Interviewer: The target is a PDZ/DHR/GLGF domain protein from Ancylostoma.

Target sequence: MSYETISVRMNRSDPSIRWGFTLRQQGNRIVVATVDRDSLSDKAGMKSGDEVDTVCGRNAVNMSVNEANSIVDSSYQEVHFNLRRWALSQLFRAETN

Starting minibinder: MEEVEIEVERKPDGMVSLIVRRKLNGGNTLEVIYRFSDEDFAYVFRRILRRLRRNAVVRFRIV

Here is the predicted structure of the unmutated complex.
């Protein structure tokens, strides 16, 4: 089973601008739960189901979602995620074309 | 006006990094780096370009 690795760095000019994502716990991993339409996260191409490998440089494996949310909440102007997105070979390619 | 910079970096291990930097209205910026195998390049690149065709100034370079 193949996957793509996606690094997403978002910088906002004002802390009142929402990033537009939520996170949920999935076993010992964190995944992107929702992405608000037309948000920074949506424009960056984040998708529900993306697995989070790192949160702002911190290893997210075995990290609680509460800790991940705390890191994001303390990040005023910038967040950085390394994401993993699984693709069932030709099926995922057909889905996006 | 939105500015978009796209860089393609070919790695020695057969992987490709596609770097997409967007400078949005209002001073927000996005930097998204996709890393994938060479065989998937056309598919991923086309997907990204479809998202960027509106009212954007696009600069392209190969690194």
């Amino acid at each position: 089973m193949s996957y793509e690795t996606i690094s997403v760095r978002m910088n906002r000019s004002d802390p009142s601008i929402r990033w537009g994502f939520t996170l949920r716990q999935q076993g010992n991993r964190i995944v992107v739960a929702t992405v608000d339409r037309d948000s920074l996260s949506d424009k960056a191409g984040m998708k529900s189901g993306d697995e989070v490998d790192t949160v702002c440089g911190r290893n997210a494996v075995n990290m609680s979602v509460n800790e991940a949310n705390s890191i994001v909440d303390s990040s005023y102007q910038e967040v950085h995620f390394n994401l993993r997105r699984w693709a069932l070979s030709q099926l995922f390619r057909a889905e996006t074309n | 006006m939105e500015e978009v910079e796209i860089e393609v970096e070919r790695k020695p291990d057969g992987m490709v990094s596609l770097i997409v930097r967007r400078k949005l209205n209002g001073g927000n910026t996005l930097e998204v780096i996709y890393r994938f195998s060479d065989e998937d390049f056309a598919y991923v690149f086309r997907r990204i370009l479809r998202r960027l065709r509106r009212n954007a100034v696009v600069r392209f370079r190969i690194v």

Designer: All structures and binding outcomes here are predictions from modelled interfaces, not measurements.

Interviewer: The first mutant makes the binder replacements E31->D, V32->I and V44->L. Strand residue E31 pairs backbones and forms a salt bridge with target R9, V32 rests against target A44, and helix residue V44 grazes target E4. Is complex formation favoured or disfavoured?

Designer: Disfavoured, in the prediction, so the starting design remains our reference, the best so far. D31 keeps the backbone pairing but loses the salt bridge. I32 still meets A44, and L44 presses against E4, which loses its salt bridge to binder R47. Those lost charge pairs may explain the decline.

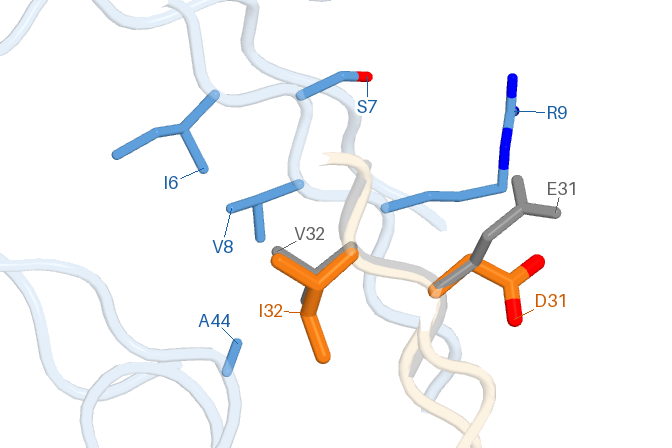
V32->I and E31->D near target S7, R9 and A44, with old side chains gray, new ones orange and target residues blue. In every panel, a dashed line is a polar contact in that particular model; some don't hold up in repeat predictions, and the text doesn't count them.

Interviewer: Next come E31->G and Y43->L, where the helix tyrosine lies against target R93. Is weaker binding predicted?

Designer: Yes, it is predicted to be much weaker, and no reliable pose emerges. Glycine may loosen the pairing strand, though either replacement could be responsible.

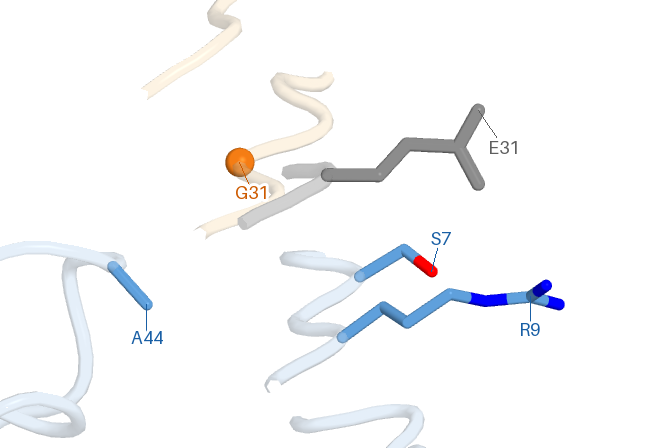
E31->G near target S7, R9 and A44.

Interviewer: Take R35->L, whose arginine pairs backbones with target T5, with Y43->S, again at the R93 contact. Would predicted binding remain the same?

Designer: Yes, about the same is predicted, and the reference stands. L35 keeps the pairing, which needs only backbone atoms. S43 makes no lasting contact, so the tyrosine seems dispensable.

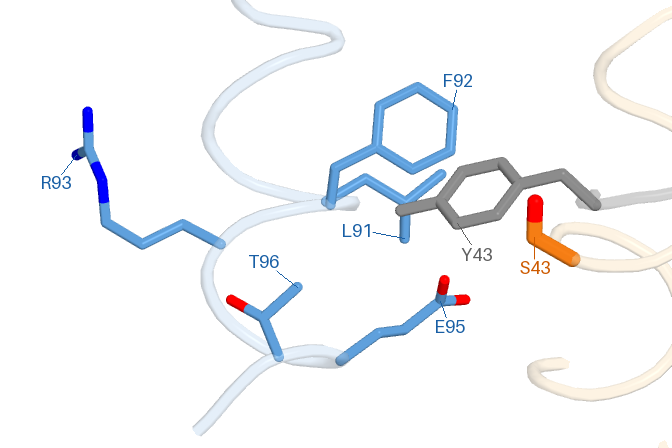
Y43->S near target L91, F92 and R93.

Interviewer: Now L24->I, L30->I and R47->L. L24 brushes target L40 and K43, while L30 nestles among target M10, L40, K43 and A44. Helix residue R47 forms its E4 salt bridge near target R85, a like charge. How would you describe the impact?

Designer: Negative, by prediction. I24 changes little, I30 no longer reaches M10, and L47 only grazes target F92. A poorer hydrophobic fit and the missing salt bridge are both plausible causes.

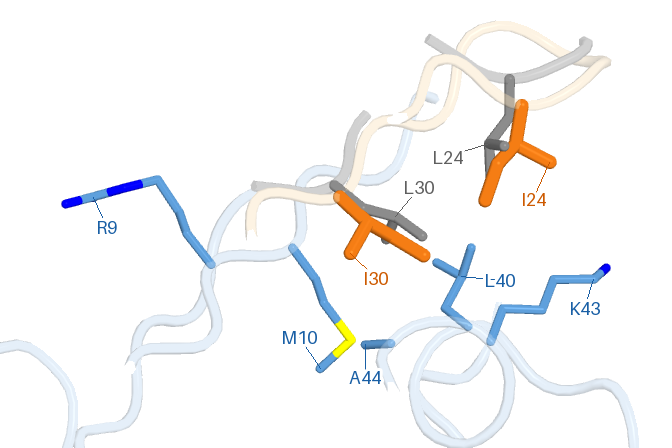
L30->I and L24->I near target M10, L40 and K43.

Interviewer: What about G27->Y, I33->V and Y43->L? G27 skims target S13, I33 pairs with and leans on target S7, and Y43 meets R93. The effect?

Designer: Negative, and strongly so in the model, which finds no dependable pose. Tyrosine may strain the start of the strand, but Y43->L has now accompanied both mutants that lose the pose, so the cause is open.

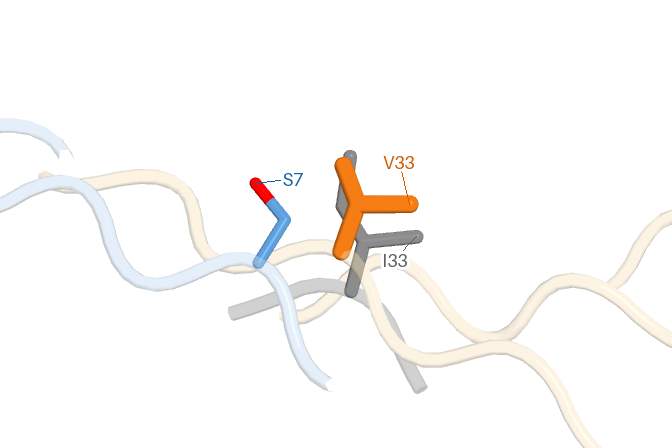
I33->V beside target S7, with the mutant laid onto the reference pose.

Interviewer: Consider G26->T, L30->D and V32->F. Loop residue G26 hydrogen-bonds through its backbone to target S13, and the others cover the patch around target A44. Is complex formation favoured?

Designer: It is predicted to be heavily disfavoured, with no trustworthy pose. Aspartate probably pays to shed water among hydrophobic neighbours, and phenylalanine may be too bulky.

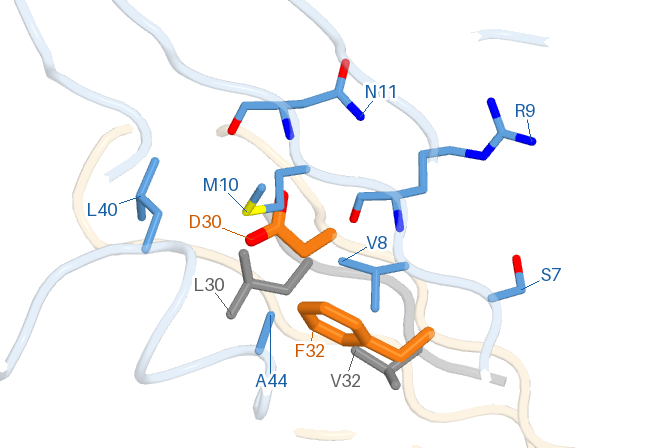
L30->D and V32->F near target M10, L40 and A44, with the mutant laid onto the reference pose.

Interviewer: Then K11->L and R51->S. Binder K11, on the first strand, has no lasting target contact, and helix residue R51 sits near target K47. Is this mutant expected to bind less well than the reference?

Designer: No, better binding is predicted, and this becomes the reference. Neither new residue holds a contact, but binder R22 now lies against target K43. Removing the repulsion with K47 is a likely reason, although L11 may contribute.

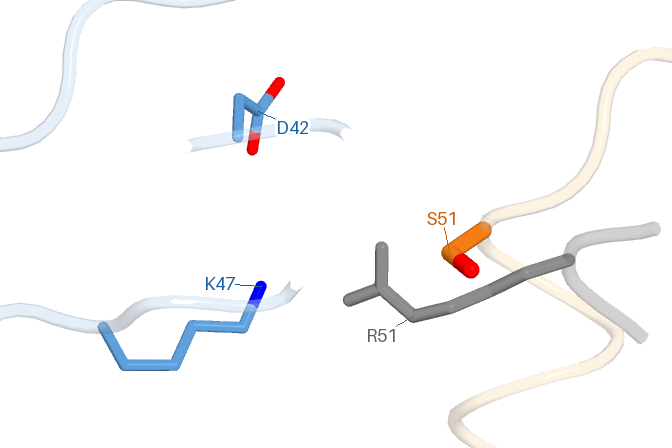
R51->S near target D42 and K47.

Interviewer: Suppose L24->Y and R53->I are the only differences. L24 lightly touches target L40 and K43, and helix residue R53 has no steady partner. Would modelled binding hold?

Designer: No, it is predicted to fall sharply. Y24 settles against K43 while binder R22 loses that packing, binder V32 gains target V8, and I53 stays unengaged. The ring may displace R22, but the contacts hardly explain so large a drop.

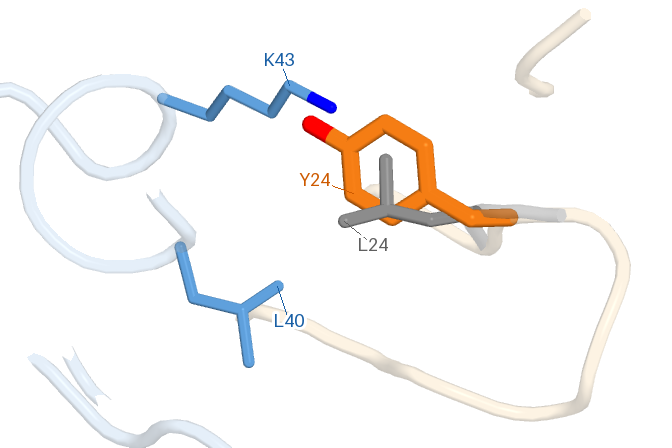
L24->Y near target L40 and K43.

Interviewer: Next are N28->S, E31->D and E39->R. Strand residue N28 hydrogen-bonds to target S13 and touches target L40. In this reference, E31 only pairs backbones with R9, and loop residue E39 has a salt bridge to target R93. What is the impact?

Designer: Positive, by prediction, so all three carry forward. S28 keeps the S13 bonds without touching L40, D31 keeps the pairing, and R39 has no steady partner. Binder R22 also loses its packing against K43. These contacts don't explain the gain.

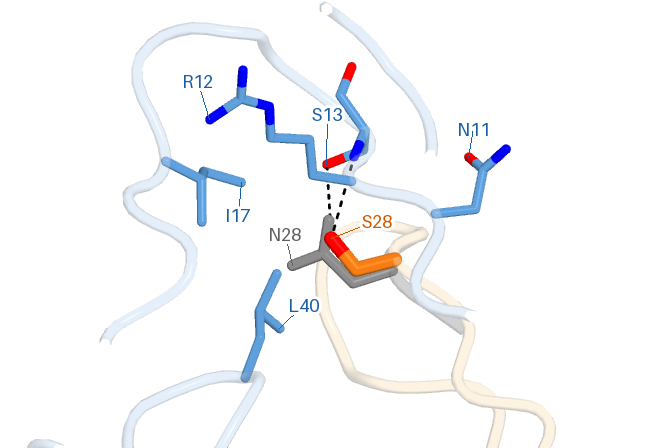
N28->S near target R12, S13 and L40.

Interviewer: And D40->E with V44->T? Binder loop residue D40 hydrogen-bonds to target S2 and forms a salt bridge with R93, while V44 grazes target E4. In a word?

Designer: Negative, with a large predicted loss. E40 gives up both interactions and lies near E4, and T44 has no lasting contact. The longer side chain seems to carry its charge into a repulsive spot.

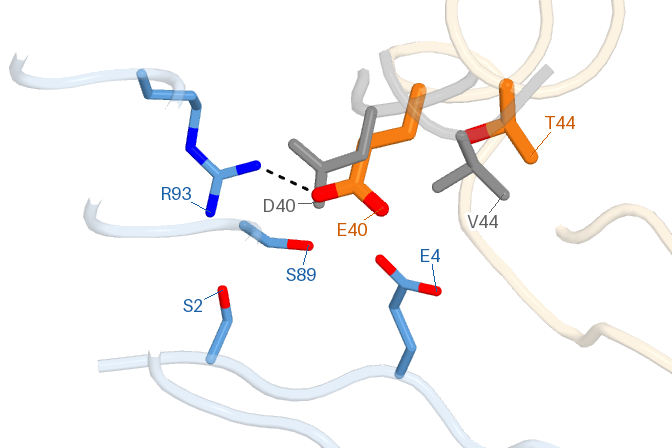
D40->E and V44->T near target S2, E4 and R93.

Interviewer: Take V32->W, at the contact with target A44, and R39->S, which has no steady contact to lose. Favoured or disfavoured?

Designer: Strongly disfavoured in the prediction, with no settled pose. As with phenylalanine, I suspect there is too little room for a ring at 32, though neither appears alone.

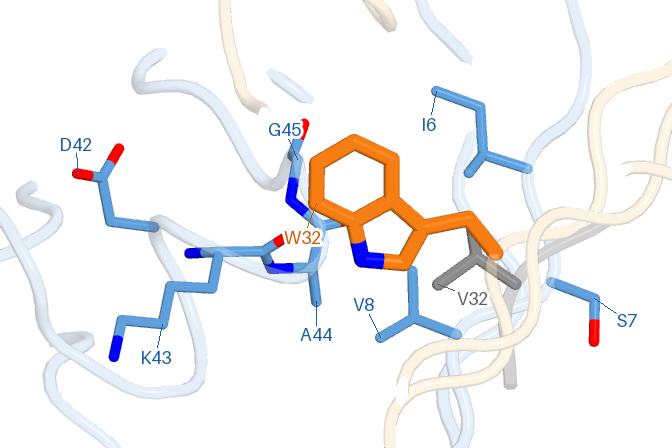
V32->W near target I6, V8 and A44, with the mutant laid onto the reference pose.

Interviewer: Now R22->M, G26->A and R50->F. Strand residue R22 hydrogen-bonds to the backbone of target K43, G26 bonds to S13, and helix residue R50 has no steady partner. Is weaker binding predicted?

Designer: No, comparable binding is expected, so the reference stays. M22 lies against K43, perhaps compensating for the lost hydrogen bond. A26 keeps the backbone bond, and F50 stays unengaged.

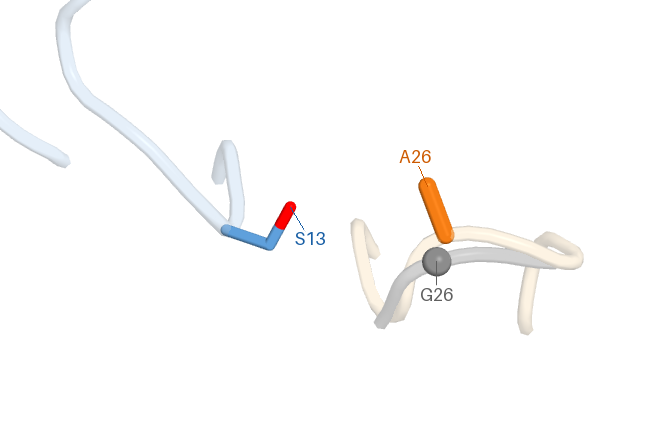
G26->A beside target S13.

Interviewer: With L30->Y and V32->E, replacing the contacts to target M10, L40, K43 and A44, would computed binding remain the same?

Designer: No, a steep decrease is predicted, and the pose is uncertain. A bulky ring and a partly buried charge probably both suit this patch poorly.

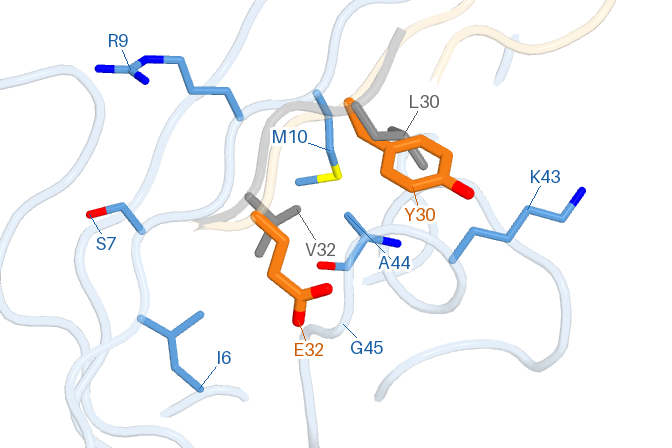
L30->Y and V32->E near target M10, K43 and A44.

Interviewer: How about S28->D, L30->A and R47->L? S28 bonds to target S13, L30 fills the hydrophobic patch, and R47 pairs with target E4. The impact?

Designer: Very negative, the model suggests. D28 keeps S13 and adds target R12 and L40, but A30 loses M10 and L40. L47 trades the salt bridge for contact with target F92, and binder R35 unpairs from T5. Small gains elsewhere apparently cannot offset those losses.

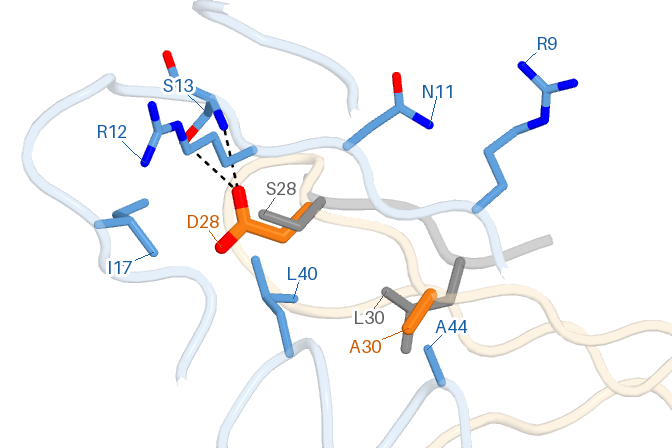
L30->A and S28->D near target R12, S13, L40 and A44.

Interviewer: Then D31->E, V32->T and A56->G. D31 pairs backbones with target R9, V32 rests on target A44, and loop residue A56 has no steady contact. In a word?

Designer: Positive, as predicted binding goes, making this the reference. E31 keeps the pairing, G56 stays unengaged, and T32 hydrogen-bonds to the backbone of A44. Threonine plausibly suits because it adds a hydroxyl at valine's size. Binder N55 also gains a bond to target D42, and binder R22 leans on K43 again, although binder R54 nears the like-charged target R37. No single replacement can take the credit.

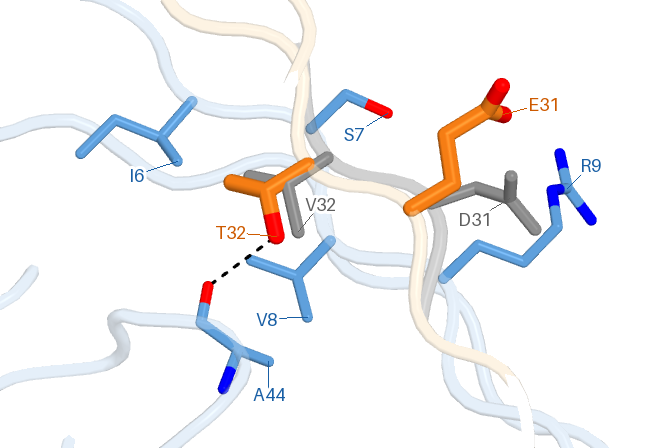
V32->T and D31->E near target S7, R9 and A44.

Interviewer: Consider N25->V and N55->I. Loop residue N25 has no steady contact, while helix residue N55 bonds to target D42 and touches K43. Favoured or disfavoured?

Designer: Disfavoured, by prediction. Neither new residue engages the target, and binder E2 loses a salt bridge to K43. Isoleucine cannot replace the amide's hydrogen bond, which probably matters.

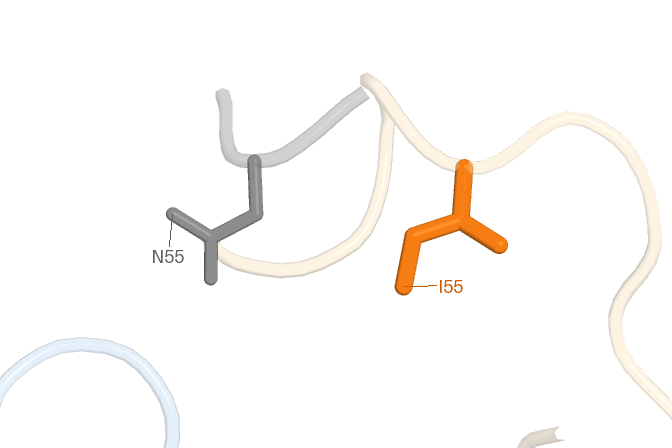
N55->I, with the old binder laid onto the new pose and no target residue close enough to draw.

Interviewer: Which design is best overall?

Designer: The one carrying K11->L, N28->S, V32->T, E39->R, R51->S and A56->G, with E31 restored. It is predicted to bind far better than the start, with a confidently modelled interface.

Final sequence: MEEVEIEVERLPDGMVSLIVRRKLNGGSTLETIYRFSDRDFAYVFRRILRSLRRNGVVRFRIV

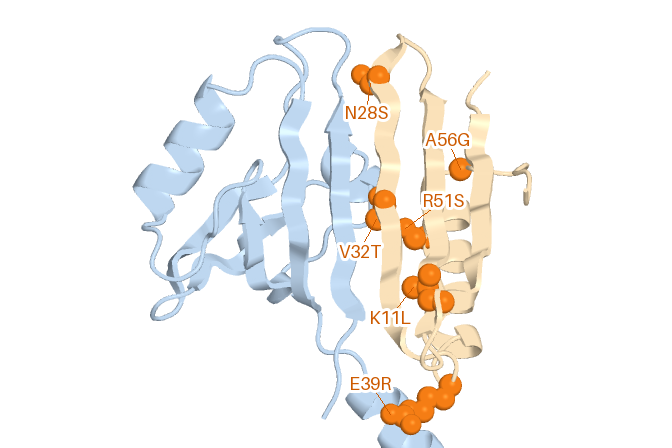
The final complex, with the target pale blue, the binder pale orange and side chains that differ from the start as orange spheres.

Interviewer: What does this target want from a binder?

Designer: The predictions favour a strand whose positions 29, 31, 33 and 35 pair backbones with target N11, R9, S7 and T5, with binder G26 and S28 holding target S13. On that strand, they favour leucine at 30 for the M10, L40, K43 and A44 patch, and a compact residue at 32, with threonine able to bond to A44. Binder Y34 covers target I6.

Around the strand, they favour keeping binder R47 for target E4, the short acid D40, and polar N55 for target D42, with a neutral residue at 51 near target K47. Binder E2, R22 and L24 gather around target K43.

They argue against rings or charges at 30 and 32, shrinking 30, a ring at 24 and lengthening 40. Since the replacements always come in groups, each of these preferences is an inference.